Mutational analysis of a minibinder against a BLUF domain-containing protein

The target was a BLUF domain-containing protein from Acetobacteraceae.

Target sequence, possibly a single domain: MIMKNNLYRAVYCSRCELIGAPETITAELESILTTSRRKNRPAGLTGALLFANNCFAQTLEGEREAVERCFERIQIDPRHSDVTVLEFGPAAERDFTEWSMAFVGNPSATSPDPLAVALFKDIFAENHADSGAKVLLLLRQLVHQEDLWAIA

Starting minibinder sequence: GTMRDARKIQKALKQVLKDKGLDGKYDVEVFALYKNPNGDVNDDNNLKFVVNVFDAADGSLAKTFRVEAADYKKQKGYAAVKAFLEPLLEKALQ

A model of the two together, with the target as the first chain:
Amino acid sequence: MIMKNNLYRAVYCSRCELIGAPETITAELESILTTSRRKNRPAGLTGALLFANNCFAQTLEGEREAVERCFERIQIDPRHSDVTVLEFGPAAERDFTEWSMAFVGNPSATSPDPLAVALFKDIFAENHADSGAKVLLLLRQLVHQEDLWAIA
Amino acid sequence: GTMRDARKIQKALKQVLKDKGLDGKYDVEVFALYKNPNGDVNDDNNLKFVVNVFDAADGSLAKTFRVEAADYKKQKGYAAVKAFLEPLLEKALQ
Repeated sequence: MIMKNNLYRAVYCSRCELIGAPETITAELESILTTSRRKNRPAGLTGALLFANNCFAQTLEGEREAVERCFERIQIDPRHSDVTVLEFGPAAERDFTEWSMAFVGNPSATSPDPLAVALFKDIFAENHADSGAKVLLLLRQLVHQEDLWAIA
Repeated sequence: GTMRDARKIQKALKQVLKDKGLDGKYDVEVFALYKNPNGDVNDDNNLKFVVNVFDAADGSLAKTFRVEAADYKKQKGYAAVKAFLEPLLEKALQ
């Protein structure tokens, strides 16, 4: 489509600031996801959110102005801190076209995803080389692993 | 995986909409969420699927409903999953 020339992508991570009983944390995560979808879908935004190791990683795809406005709201959300932008710029194609916000999360402290743990550790230790690409690759793998038809 | 099950439910619901001629009016997105993040990840009573239903034309959120993983996992095969989900979707759309 002609509008593909305006496709932008933001990739960021942050530390989760959700506090409380397990059911309270779950209710807040549900609220975050439903609200993100409510806002993203009319704005033509697609994307994915990872929650692991008390950190968030997110990507947003869409028209530049929509991505920027969404990210401005995200930056001031008190439910996270230490927002670190890993990528922001033109993108050739959408990675998450079926999703206004795909979600992957393992909130259990007993089974964290070791790839996500290692990635967040590197990012927050200020080793940012290629971190945006690594986050995007991890999100693609986690969201699309159910489409591994060649394995089945 | 919980993402795999969320996607199966989402695809089944999209097909229910299509079978009813409603896919021009509504669309759905589904995600999985643990009720207790510190609970047993293998306990089906600790897992739910949240269904967001959108107006297909303007993208506004029309409805939200939830599916218990324990109920979903009793269903054997795609046809049973669709039959299980259809009345839940119908109720949400009333």

All structures and binding effects described here were computed, and confirming them would take experiments.

The first variant, D27->H, ranked far worse than the starting design. On the binder's first strand, D27 had formed a salt bridge with target R41. The mutant could not be placed reliably on the target, so its contacts were unknown, but a largely neutral histidine was probably a poor substitute for a carboxylate beside arginine.

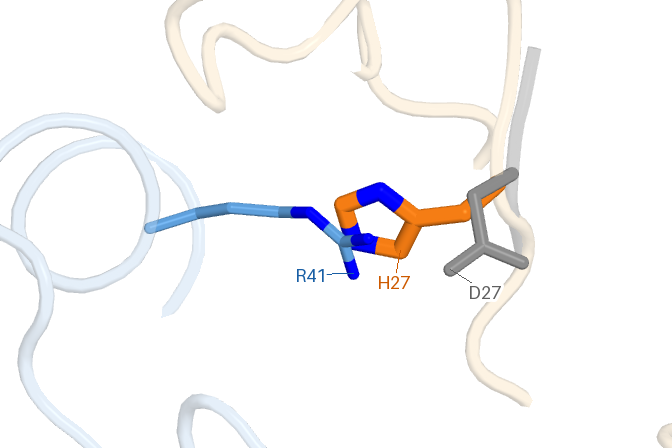
D27->H is overlaid on the earlier pose, with the old side chain in gray, the new one in orange and target R41 in blue. Each close-up shows one of several predicted models, with close polar atoms joined by dashes; the text counts only contacts that most of the models share.

N52->H, on the second strand, scored far above the starting design and became the incumbent. The asparagine had hydrogen-bonded to target R37, whereas the histidine bonded to and packed against both T34 and R37. Its ring apparently offered the reach and polarity to span a turn of the target helix, outweighing losses elsewhere that included a backbone hydrogen bond from binder V30 to target R37.

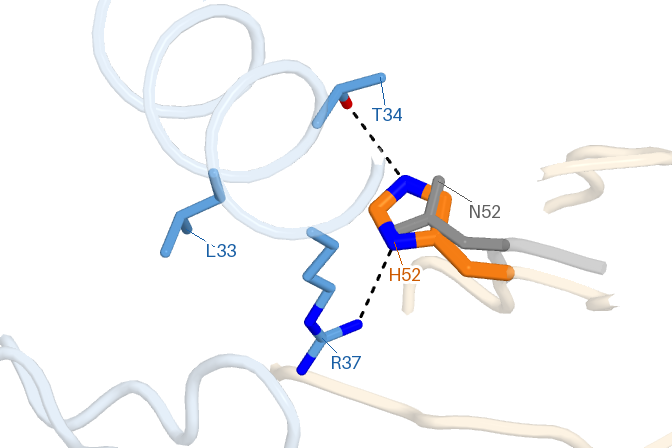
N52->H is shown with target L33, T34 and R37.

The first-strand mutation F31->L was predicted to be helpful and was carried forward. Phenylalanine had touched target E30, L33, R37 and F103; leucine kept only L33 and R37, but the backbone bond from binder V30 to target R37 returned. The smaller hydrophobic side chain may have let the strand settle more comfortably against the helix.

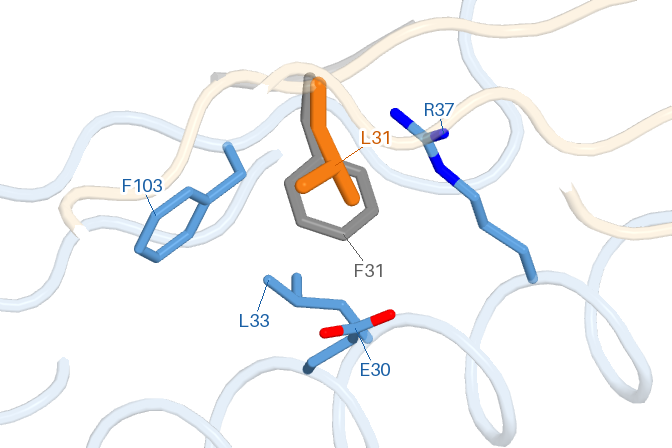
F31->L appears among target E30, L33, R37 and F103.

With G59->Q, in a binder loop, the ranking hardly moved, and the incumbent stayed. Glycine had only grazed target R41 and P42, while glutamine lay against both and hydrogen-bonded to R41. Binder N36 also gained a hydrogen bond to target E23. These additions brought no evident benefit.

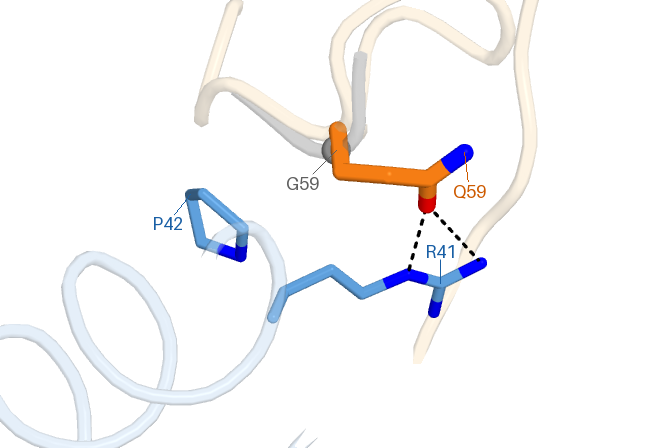
G59->Q is drawn beside target R41 and P42.

K8->R, in the first helix, was predicted to be harmless but was not adopted. Lysine had rested against target L148 and W149, and arginine retained the contact with W149. The two long, positively charged side chains seemed roughly interchangeable here.

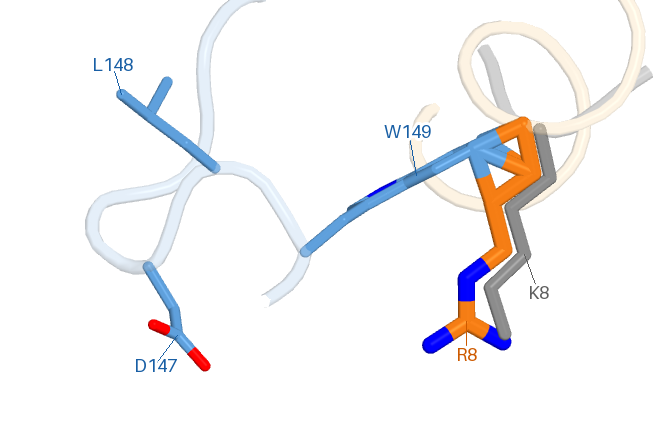
K8->R is shown near target D147, L148 and W149.

The variant F54->I scored far below the incumbent. From the second strand, the phenylalanine had packed against target R37 and R41, and its replacement left no trustworthy model of the complex. A flat aromatic ring makes a good surface for arginine side chains, which the shorter, branched isoleucine presumably could not reproduce.

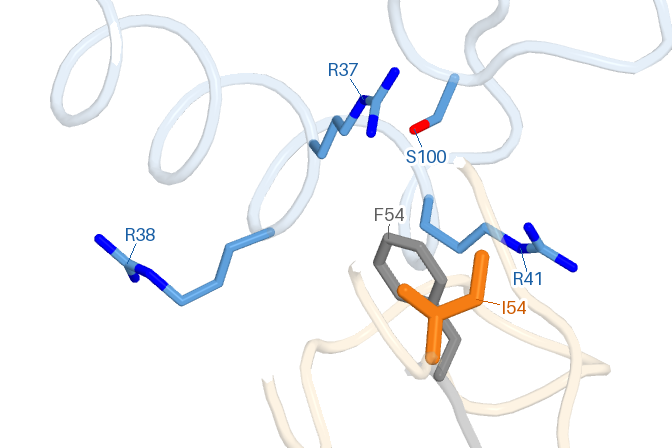
F54->I is superimposed on the earlier pose with target R37, R38, R41 and S100.

L31->P ranked far worse. Leucine had contacted target L33 and R37, whereas the position of the proline variant on the target was uncertain. Proline lacks an amide hydrogen and restricts the backbone, so it probably distorted the first strand as well as removing some hydrophobic reach.

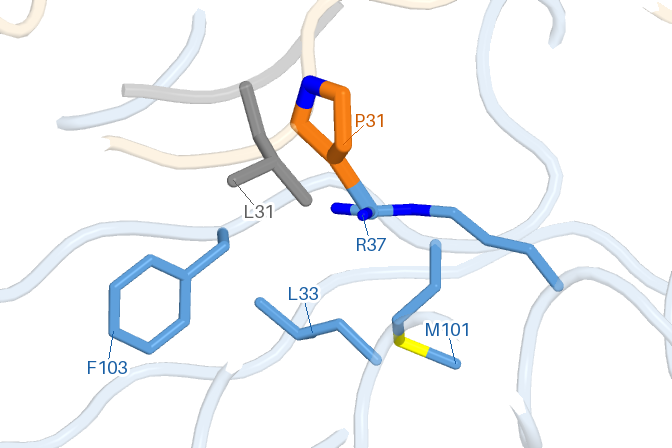
L31->P is displayed with target L33, R37, M101 and F103.

H52->D was predicted to be harmful. The histidine's packing and hydrogen bonds with target T34 and R37 gave way to a marginal contact with R37. Binder Y34 also lost its backbone bond to target T26, although other contacts appeared elsewhere. A negative charge near arginine might look attractive, but the results for asparagine, histidine and aspartate together suggested that reach and packing mattered more at this position.

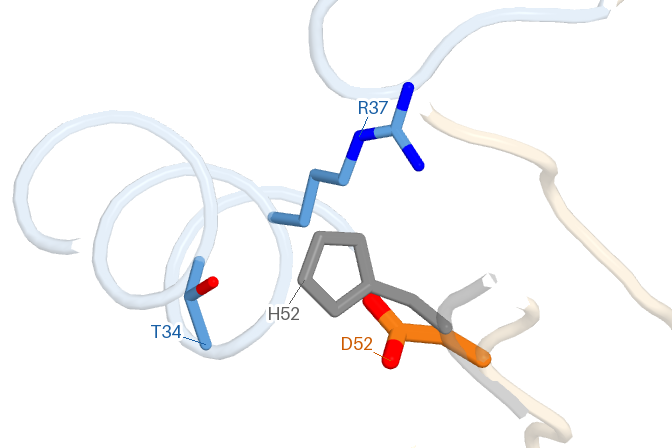
H52->D is seen next to target T34 and R37.

The double mutation Q10->N + K48->Y ranked better, and both changes entered the incumbent. In the first helix, N10 preserved the contact with target W99. On the second strand, Y48 replaced a salt bridge to target E30 with a hydrogen bond and added packing against target T26. Binder R7 also came to rest against target H144. Tyrosine's combination of ring and hydroxyl plausibly suited that part of the target, but neither mutation was tested alone, so the gain belonged to the pair.

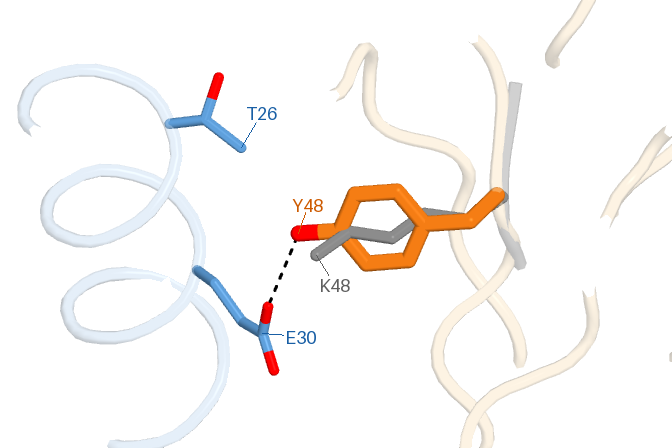
K48->Y is shown with target T26 and E30.

V41->E + V81->L scored about level with the incumbent and was set aside. Binder loop position 41 remained peripheral, skimming target S108 as valine and target N106 and T110 as glutamate. In the third helix, V81 had touched target W149, while leucine found no consistent partner. Neither valine appeared essential, although opposing effects could have cancelled.

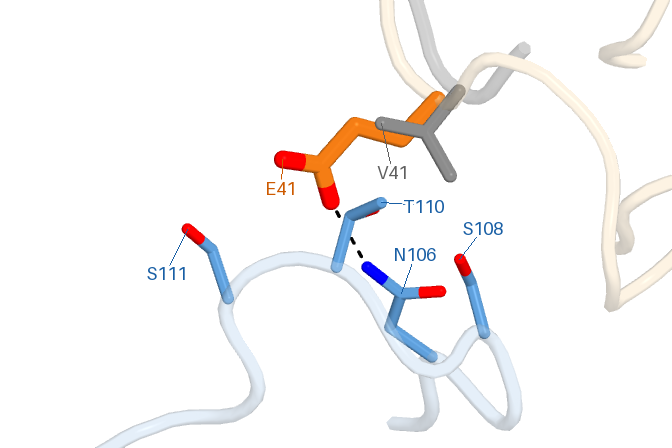
V41->E appears with target N106, S108, T110 and S111.

For G59->I, the ranking was far worse. Isoleucine packed against target P42, which glycine had scarcely reached, but binder E29 lost its backbone bond to target R37, and binder R7 and N10 lost their packing against target H144 and W99, respectively. Since glutamine had been tolerated here, size alone was an unlikely cause. A hydrophobic side chain that branches next to the backbone may have strained the loop and shifted the binder.

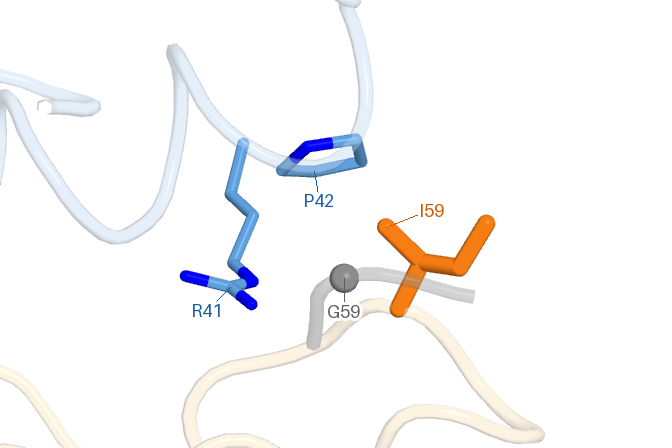
G59->I is drawn alongside target R41 and P42.

K11->Y, in the first helix, was predicted to be harmless, leaving the incumbent unchanged. The lysine's salt bridge with target D147 disappeared, and the tyrosine lay against target W149 instead. Aromatic packing may have compensated for the lost charge pair, or neither interaction may have contributed much.

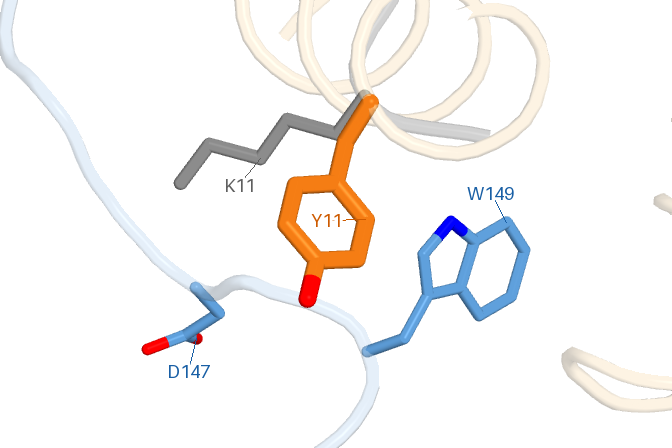
K11->Y is shown beside target D147 and W149.

N10->W + G59->Q scored below the incumbent. Binder Q59 again packed against target R41 and P42 and hydrogen-bonded to R41. Binder W10, however, gave up the contact with target W99 and only brushed target E98, and the backbone bond between binder E29 and target R37 was lost. The bulky tryptophan was the likelier cause, given that G59->Q had been neutral alone, though that comparison had used an earlier incumbent.

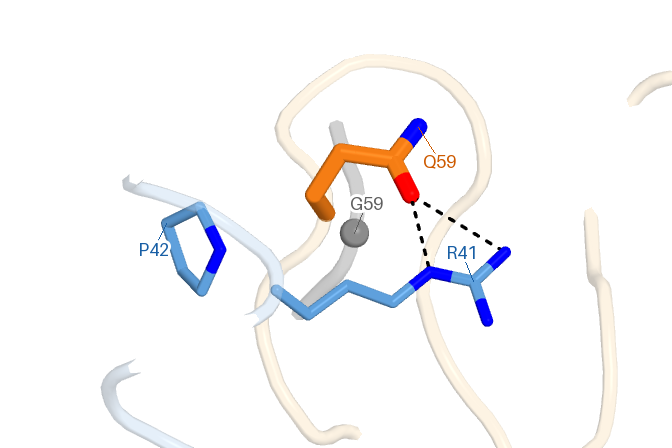
The G59->Q mutation of this pair is pictured with target R41 and P42.

The first-strand mutation E29->D was predicted to be very harmful. Glutamate had formed salt bridges with target R37 and R41, hydrogen-bonded to the side chain and backbone of target S100, and packed against target W99. Aspartate kept only the packing and salt bridge with R37, and the backbone bonds from binder positions 29 and 30 to that arginine vanished. With the charge unchanged, the loss of one methylene group most likely left the carboxylate too short to link these partners.

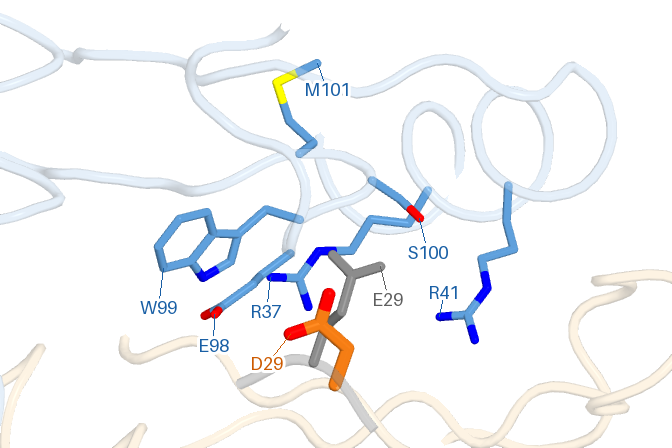
E29->D is shown among target R37, R41, E98, W99, S100 and M101.

R7->L + G77->V ranked about the same as the incumbent and was not retained. In the first helix, R7 had contacted target H144 and hydrogen-bonded to the backbone of target Q145; leucine instead packed against target W99 and Q145. Binder loop position 77 went from a faint contact with target W149 to no stable one, and binder K14 gained a salt bridge with target E98. These exchanges may have balanced out.

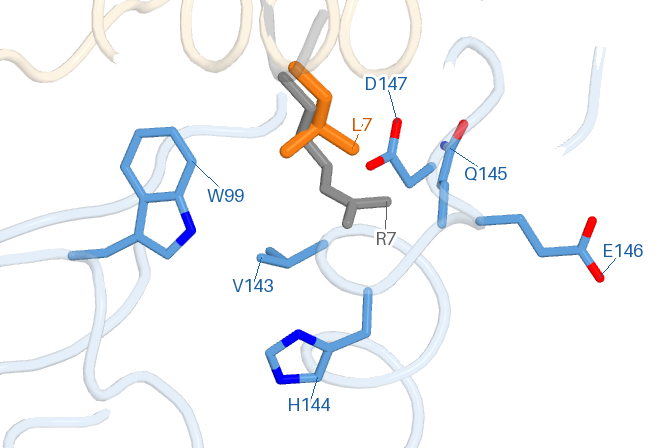
R7->L is displayed with target W99 and V143 through D147.

The best design overall therefore carried Q10->N + F31->L + K48->Y + N52->H. It ranked far better than the starting design, and its interface was predicted with confidence.

Final minibinder sequence: GTMRDARKINKALKQVLKDKGLDGKYDVEVLALYKNPNGDVNDDNNLYFVVHVFDAADGSLAKTFRVEAADYKKQKGYAAVKAFLEPLLEKALQ

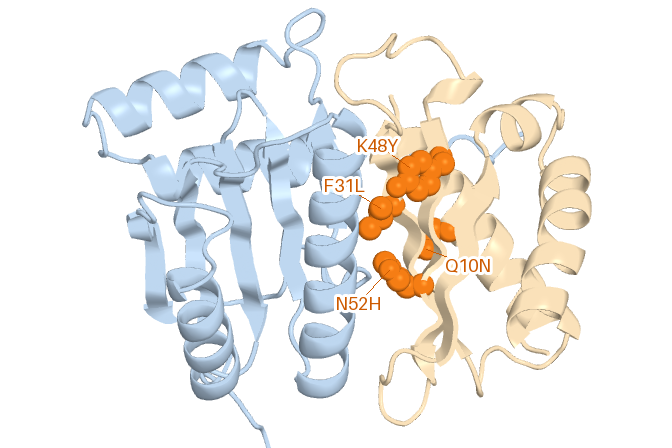
The whole final complex shows the target in pale blue, the binder in pale orange and the side chains that differ from the start as orange spheres.

Taken together, the predictions favored a binder organized around target R37 and R41. On the binder, this meant aspartate at 27, the longer glutamate at 29 to reach both arginines and target S100, an aromatic ring at 54, and histidine at 52 to span target T34 and R37. Leucine was preferred at 31, against target L33 and R37. Tyrosine at 48, facing target T26 and E30, was favored in combination with asparagine at 10, facing target W99. Binder positions 7, 8 and 11, near the target's C-terminal segment, tolerated the substitutions tried, as did 41, 77 and 81. The predictions disfavored replacing the acid at 27 with histidine, shortening the acid at 29, and exchanging the ring at 52 for aspartate or the ring at 54 for isoleucine. They also argued against proline at 31, isoleucine at 59 and, less certainly, tryptophan at 10.